Our target is a PqqD family protein from Knoellia sinensis.

Here is its sequence: MMFRVPDSVAYDVIEADSDHGIGSQAGAAETVYLLSLPDGVPLVLSGMGAILWLLAAEGVTDVASAVASATGESVGSIEPLIRDYLESLVADGLLEHRPV

And here is our starting antibody Fv, with heavy (HC) and light (LC) chains each numbered sequentially: VH: QVQLVQSGAEVKKPGASVKLSCKASGFTFTNSIISWVRQAPGQGLEWMGEIFVDDGNTNYAQKFQGRVTITADTSTSTAYMELSSLRSEDTAVYYCAREEIKGTKPGFYMYIPGFDSWGQGTLVTVSS VL: DIQMTQSPSSLSASVGDKVTITCHASQGVMKALAWYQQKPGKAPKPLIYAASRLQSGVPSRFSGGGSGADYTLTISSLQPEDFATYYCQQGYDIPYTFGQGTKVEIK

Modelled complex:
Amino acid sequence: MMFRVPDSVAYDVIEADSDHGIGSQAGAAETVYLLSLPDGVPLVLSGMGAILWLLAAEGVTDVASAVASATGESVGSIEPLIRDYLESLVADGLLEHRPV
Amino acid sequence: QVQLVQSGAEVKKPGASVKLSCKASGFTFTNSIISWVRQAPGQGLEWMGEIFVDDGNTNYAQKFQGRVTITADTSTSTAYMELSSLRSEDTAVYYCAREEIKGTKPGFYMYIPGFDSWGQGTLVTVSS
Amino acid sequence: DIQMTQSPSSLSASVGDKVTITCHASQGVMKALAWYQQKPGKAPKPLIYAASRLQSGVPSRFSGGGSGADYTLTISSLQPEDFATYYCQQGYDIPYTFGQGTKVEIK
Repeated sequence: MMFRVPDSVAYDVIEADSDHGIGSQAGAAETVYLLSLPDGVPLVLSGMGAILWLLAAEGVTDVASAVASATGESVGSIEPLIRDYLESLVADGLLEHRPV
Repeated sequence: QVQLVQSGAEVKKPGASVKLSCKASGFTFTNSIISWVRQAPGQGLEWMGEIFVDDGNTNYAQKFQGRVTITADTSTSTAYMELSSLRSEDTAVYYCAREEIKGTKPGFYMYIPGFDSWGQGTLVTVSS
Repeated sequence: DIQMTQSPSSLSASVGDKVTITCHASQGVMKALAWYQQKPGKAPKPLIYAASRLQSGVPSRFSGGGSGADYTLTISSLQPEDFATYYCQQGYDIPYTFGQGTKVEIK
């Protein structure tokens, strides 16, 4: 399952600034701002949602396998959640399917 | 109807702490980001920090880092902000404000930026 | 931090006038830009989100526009209930920051 960023989607990645949150250890390392052109509203992804979009946007061949390898989770346990999330982003026009 | 109802006015001495509350109703509390924003008399608005209610994740403005703690109690649908080591320049009206999380899955935060609901404000006066 | 500068700081206008307030961010904010109305002794009231989208219940005489670093709030025909202070706010990067405010007075 492979994805790419549609040409109509502008995005920016804002790295979490560790100096901002010295008293907080929770939260996303990165935040993703998405804007569908020409008339979309800004949409913010953070937490796991940002990580999954970034992996998909980079063209990772199998996002669920990549996450499973990084976290030690079984692919079978996380794949349905990741698939449903990424397909919801496709339905919203924030990702598109890419021919293998 | 979305509502944020804040605790009553406080008078404090320099060096003390204050803990304010913000009770939510009319929406799913765990589908929100609650921010605290203050306004000194005759001044503009200053964002202090936020909490992602679902997992308790917080971000604070650097200016308040080390003095501010934002928490949430999902059993009472109430957010809290505690500010310590109070000084006279901390005299302000403190607001809680909400951003709605649009996602359907825990930890997969998706939202449109901007505060769509504000509490009525709580005056904190710091004087000797 | 992203600095938000509003112009003008204050203005006086007559009922029925068109009023335009500008908001300049020190960097682009990708339309993560909101406008609030605040009357004395009251909490801010949301007017505009996403630069141009009207909050529910806000009269259609209010509109927003802009992109990148430069945004506007327009009141097409000023009404007596519109005297207030108006704030822009960027929701792009923490700390979220507000403009210094524009006080609108009715002649």

All the structures and binding effects that follow come from computation, not measurement.

## Mutant 1: LC K31F+Y92L

We begin with LC K31, which rests on target P42, and LC Y92, which hydrogen-bonds to target D12 and lies against D12, I14 and Y33. The predicted effect of K31F+Y92L on binding is detrimental. The phenylalanine adds target L35, but the leucine keeps only Y33. Losing D12 and I14 probably outweighs the gain.

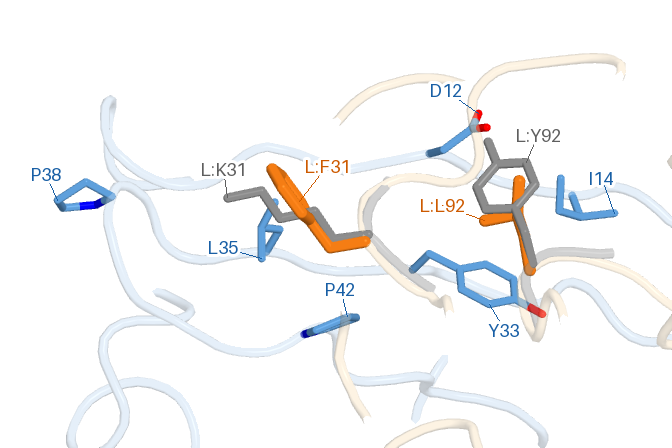
LC K31F+Y92L near target D12, I14, Y33, L35 and P42, with old side chains gray, new ones orange and target residues blue. Each close-up shows one of several predicted models, with close polar atoms joined by dashes; the description keeps to bonds found in a majority of the models.

## Mutant 2: HC Y109D+Y111D

These CDR-H3 tyrosines cover target S46 and V44, respectively, and form backbone hydrogen bonds with them. In the presence of Y109D+Y111D, modelled binding appears diminished. Only the backbone bond to V44 survives. Short, charged aspartates seem poor replacements for broad rings on this strand.

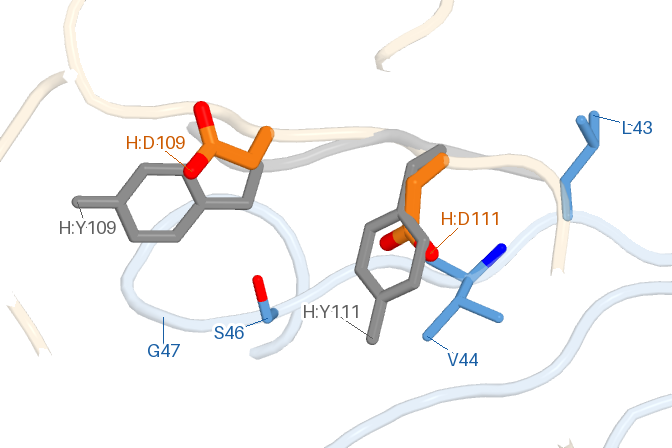
HC Y109D+Y111D beside target V44 and S46.

## Mutant 3: HC P113V + LC R53N

HC P113 sits on target P42 and V44, while LC R53 touches target V41 and hydrogen-bonds to the D39 backbone. Against the parent, our best design so far, this pair is predicted to lose on binding. Both replacements merely graze the target, suggesting that proline's shape and arginine's reach are useful.

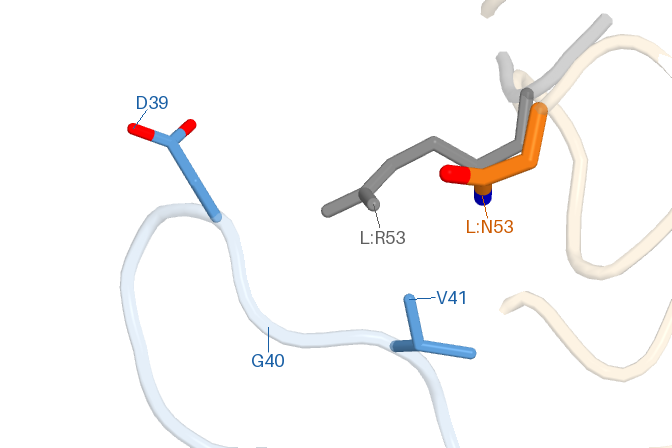
LC R53N near target D39, G40 and V41.

## Mutant 4: HC Y111M + LC K31W

Consider this pair, which replaces the tyrosine on target V44 and the lysine on target P42. It is predicted to worsen binding greatly. No reliable bound arrangement emerges, so contacts cannot tell us why.

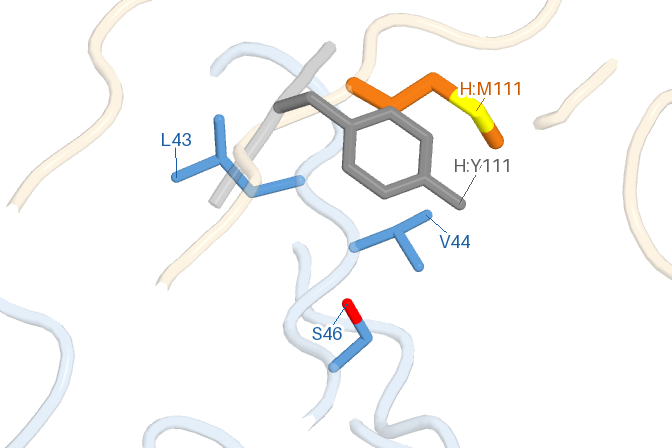
HC Y111M with target L43, V44 and S46.

## Mutant 5: LC G91Q+Y92W

Both CDR-L3 backbones hydrogen-bond to target Y33, and LC Y92 also engages target D12 and I14. For G91Q+Y92W, we compute weaker binding. All three hydrogen bonds disappear, along with the I14 contact. LC Y96 gains a bond to target Y33, but the bulkier pair probably unsettles the loop's fit.

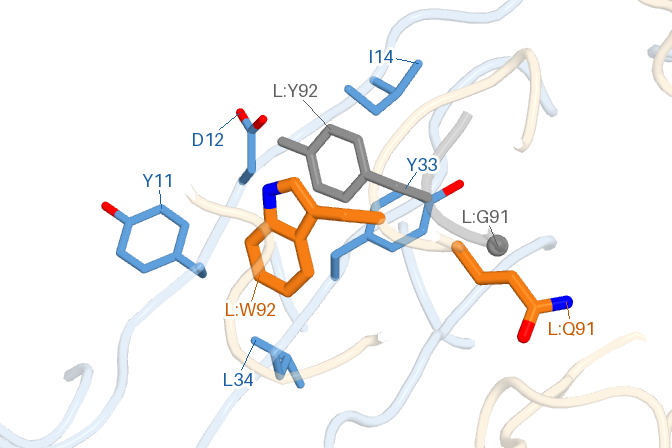
LC G91Q+Y92W near target D12, I14 and Y33.

## Mutant 6: HC G103I + LC G91L

HC G103, in CDR-H3, has no lasting target contact, and LC G91 bonds to target Y33 through its backbone. The predicted effect on binding is strongly favorable, and this becomes our parent.

The isoleucine makes no lasting contact either, and the leucine keeps the backbone bond. The gains lie elsewhere: HC F108 reaches target G49 and L81, and LC A32 meets target Y33. Replacing flexible glycines may steady the loops, though we cannot credit either mutation alone.

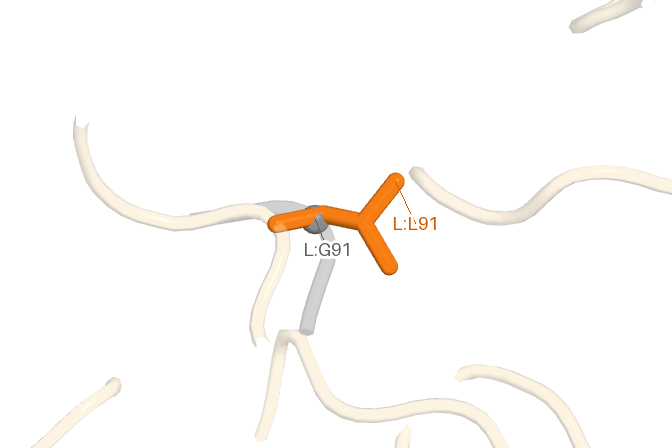
LC G91L, with no target residue near enough to draw.

## Mutant 7: HC M110P + LC L91G

HC M110 nestles against target L43 and L45, while LC L91 has that backbone bond to target Y33. With these mutations, modelled binding appears sharply diminished. Glycine keeps the bond, but proline loses L45, and CDR-H3 loses its backbone bonds to target S46 and M48. Proline may distort the loop, and restoring glycine may also cost something.

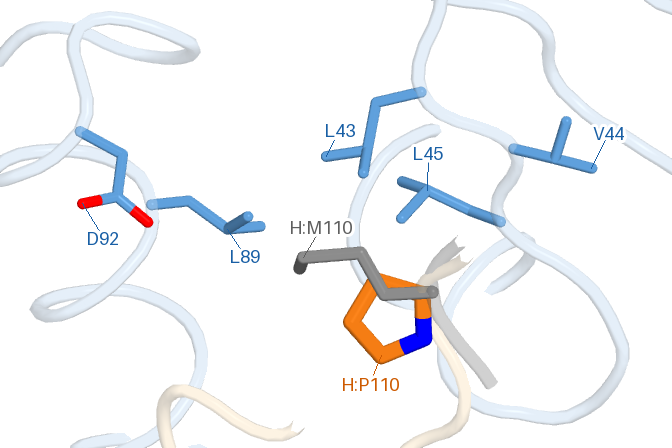
HC M110P near target L43, V44 and L45.

## Mutant 8: LC R53I+Y92E

In this parent, LC R53 leans on target V41, and LC Y92 holds target D12, I14 and Y33. By prediction, R53I+Y92E likely loses on binding. Isoleucine preserves the V41 contact. Glutamate gives up I14 and the D12 hydrogen bond, and its negative charge probably repels that aspartate.

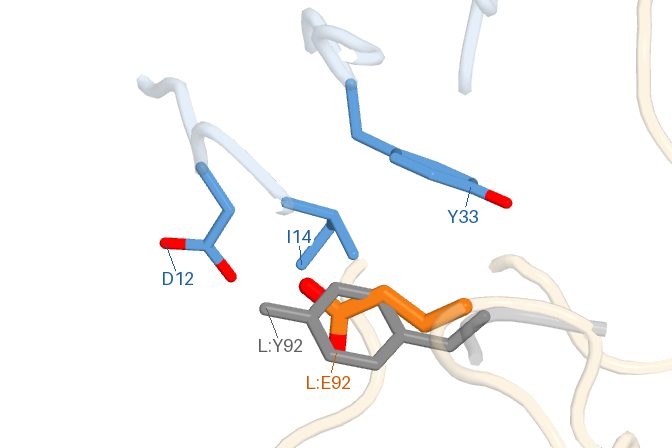
LC Y92E beside target D12, I14 and Y33.

## Mutant 9: HC Y109W+Y111I

Now consider Y109W+Y111I, which swaps the tyrosines on target S46 and V44 for a larger ring and a branched side chain. We expect it to worsen binding severely. The modelled complex is too uncertain to offer an explanation.

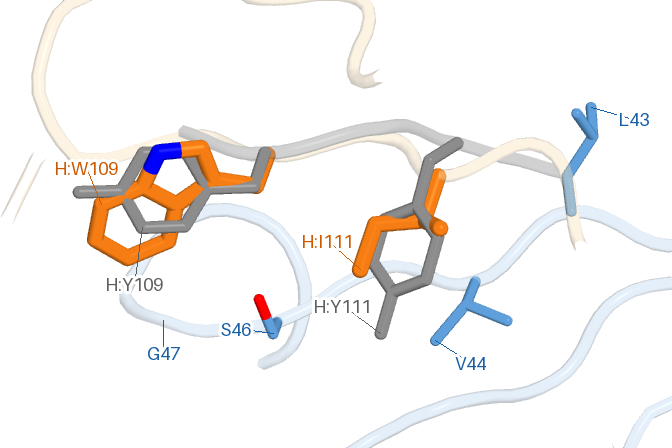
HC Y109W+Y111I with target V44, S46 and G47.

## Mutant 10: HC Y109D+M110K

HC Y109 covers target S46, and HC M110 contacts target L43 and L45. The computed result is weaker binding. Aspartate keeps the backbone bond but loses the packing on S46. Lysine retains both leucines and adds a salt bridge to target D92, which may not repay losing a ring and placing charge against a hydrophobic patch.

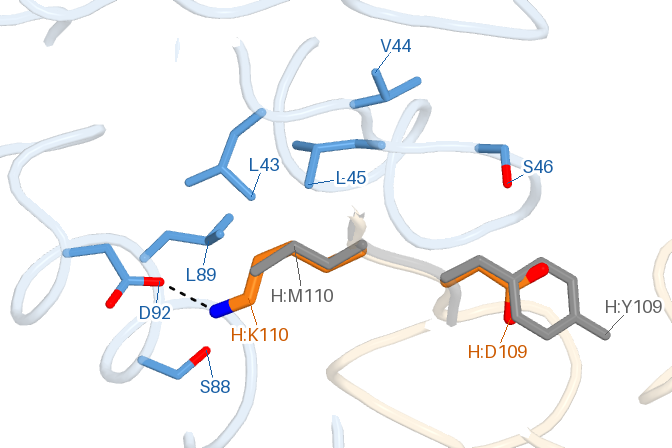
HC Y109D+M110K near target L43, L45, S46 and D92.

## Mutant 11: HC G107F+P113R

HC G107 bonds backbone to backbone with target M48, and HC P113 rests on target P42 and V44. The predicted effect of G107F+P113R on binding is strongly detrimental. Phenylalanine adds packing on M48 and a backbone bond to target G49, while arginine trades P42 for target Y33. HC F108, however, loses target G49 and L81, so the added bulk may displace the loop.

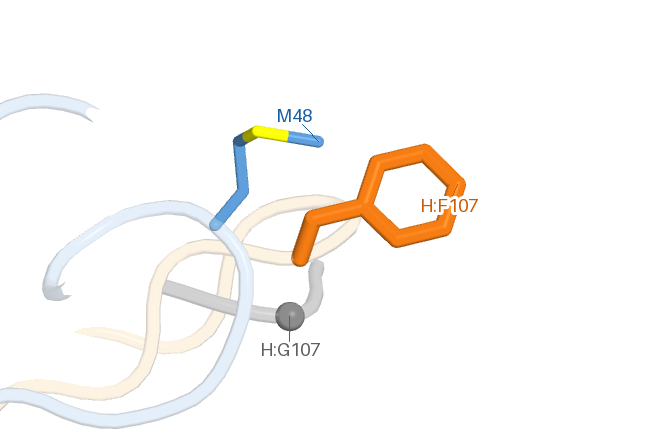
HC G107F beside target M48.

## Mutant 12: HC F52G+Y109S

HC F52, in CDR-H2, just brushes target S46, which HC Y109 covers and hydrogen-bonds. With F52G+Y109S present, predicted binding appears reduced. Glycine makes no stable contact, and serine only skims the strand, without the backbone bond. The rings may help seat the binder around S46.

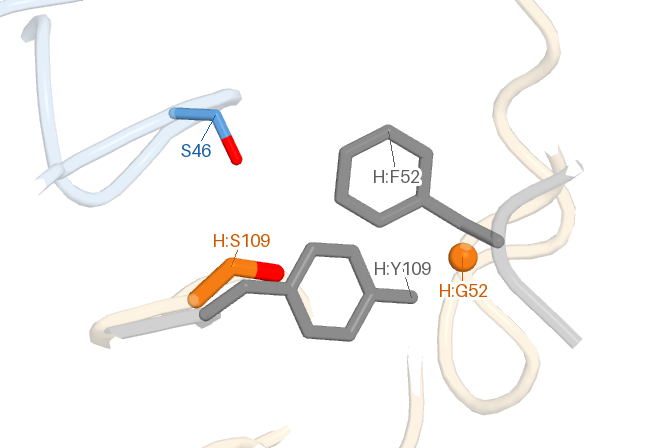
HC F52G+Y109S around target S46.

## Mutant 13: HC K105G + LC I94P

HC K105, in CDR-H3, touches target L81, while LC I94, in CDR-L3, has no persistent contact. Against the parent, this pair likely wins on predicted binding, and we carry both forward.

Glycine leaves L81, but HC P106 takes over, and HC G107 gains a backbone bond to target G49. The new LC proline grazes target I14. Perhaps glycine lets CDR-H3 settle while proline stiffens CDR-L3, but we cannot separate their contributions.

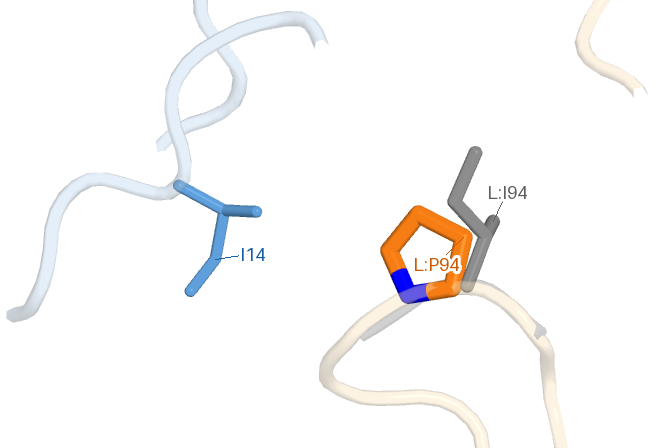
LC I94P beside target I14.

## Mutant 14: HC Y109W + LC Y92V

Take these replacements for the HC tyrosine on target S46 and the LC tyrosine on target D12, I14 and Y33. They are predicted to make binding much worse. Tryptophan keeps S46 and adds target G47, but valine retains only Y33, and HC F108 slips off target G49. The lost contacts probably matter, and tryptophan's bulk may contribute.

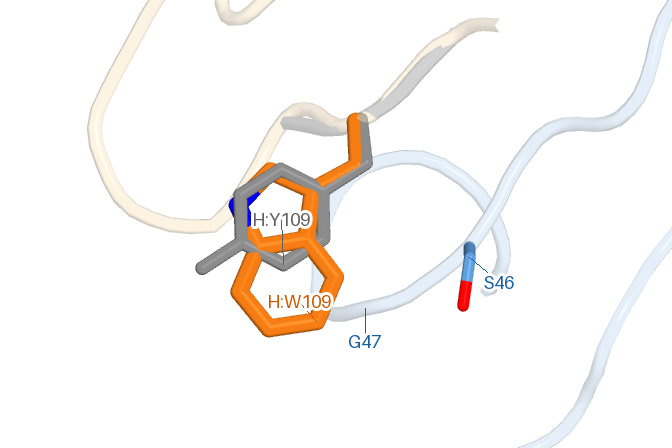
HC Y109W near target S46 and G47.

## Mutant 15: HC G107Y + LC Y92I

HC G107 now bonds to the backbones of target M48 and G49, and LC Y92 still holds target D12, I14 and Y33. Here we compute weaker binding. The new tyrosine preserves both backbone bonds, although HC F108 again loses target G49. Isoleucine gives up D12 and I14, a plausible part of the cost.

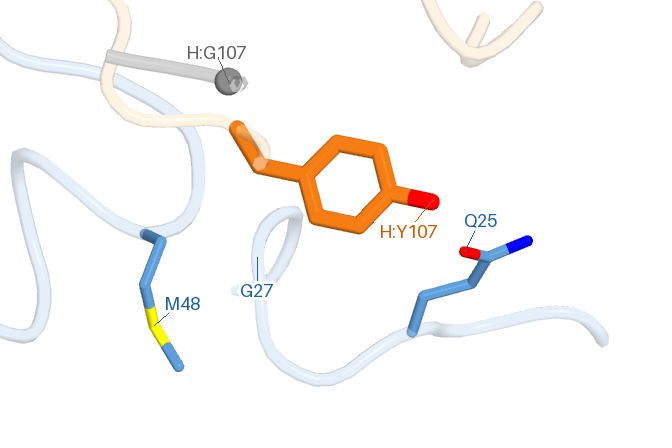
HC G107Y near target Q25, G27 and M48.

## Mutant 16: HC T104I + LC Y92F

HC T104 lightly touches target Y85, and LC Y92 hydrogen-bonds to target D12. The predicted effect of this pair on binding is unfavorable. Isoleucine settles against Y85, and phenylalanine keeps the ring contacts but not the D12 bond. The missing hydroxyl may matter, but HC P106 also loses target L81, and HC G107 its bond to target G49.

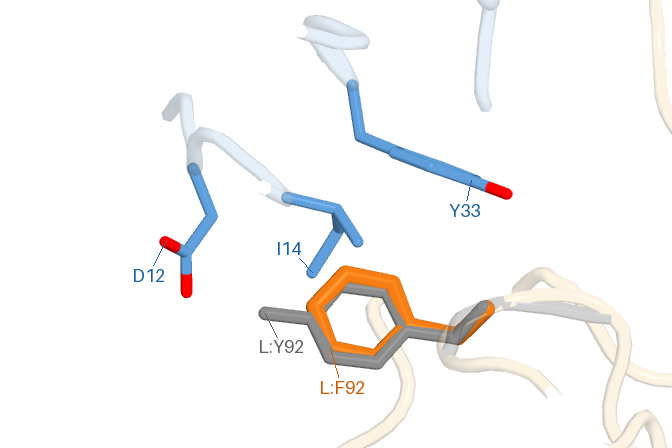
LC Y92F beside target D12, I14 and Y33.

## Mutant 17: HC F52Y+D54E

In this parent, HC F52 lies against target S46, and HC D54 has no regular contact. In the presence of F52Y+D54E, modelled binding appears essentially unaffected, so we keep the parent. Tyrosine adds a hydrogen bond to S46, while glutamate stays unengaged. That bond may simply replace one with water.

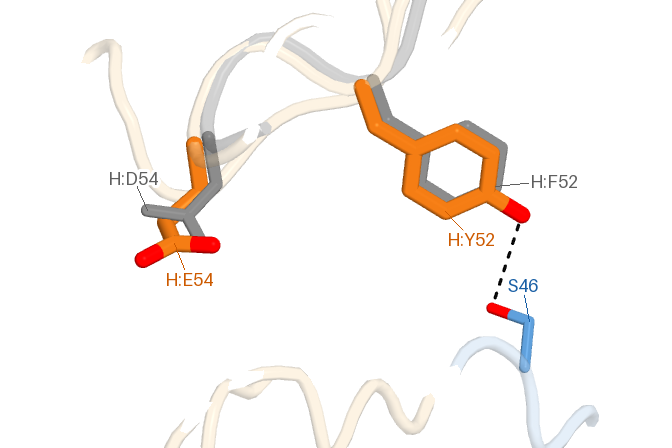
HC F52Y+D54E near target S46.

## What this target wants

Our best design is mutant 13, carrying HC G103I+K105G and LC G91L+I94P. It is predicted to bind far better than the starting antibody, with a confidently modelled interface.

Here is its sequence: VH: QVQLVQSGAEVKKPGASVKLSCKASGFTFTNSIISWVRQAPGQGLEWMGEIFVDDGNTNYAQKFQGRVTITADTSTSTAYMELSSLRSEDTAVYYCAREEIKITGPGFYMYIPGFDSWGQGTLVTVSS VL: DIQMTQSPSSLSASVGDKVTITCHASQGVMKALAWYQQKPGKAPKPLIYAASRLQSGVPSRFSGGGSGADYTLTISSLQPEDFATYYCQQLYDPPYTFGQGTKVEIK

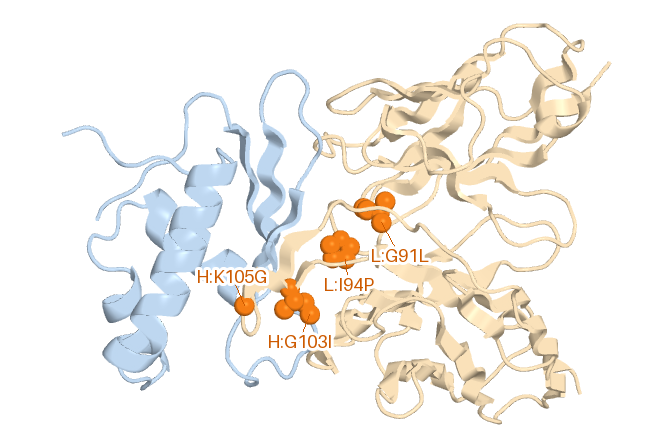
The final complex, with the target pale blue, the binder pale orange and side chains that differ from the start as orange spheres.

The predictions favor a CDR-H3 whose backbone, at HC G107, Y109 and Y111, bonds to target M48, G49, S46 and V44. They favor keeping that glycine and both tyrosines, with hydrophobic neighbors: HC F108 on target M48, L52 and Y85, HC M110 on target L43 and L45, and HC I112 and P113 across target V41, P42 and V44.

On the light chain, M30 spreads over the target strands around Y11 and Y33. Tyrosine is favored at LC 92, with a ring for target I14 and Y33 and a hydroxyl for target D12.

The predictions discourage charge or proline at HC 109 to 111, bulk at HC 107, and an acid facing target D12. Since mutations come in pairs, these single-position lessons remain inferences. Overall, the predictions favor preserving the main contact residues and adjusting the loop positions around them.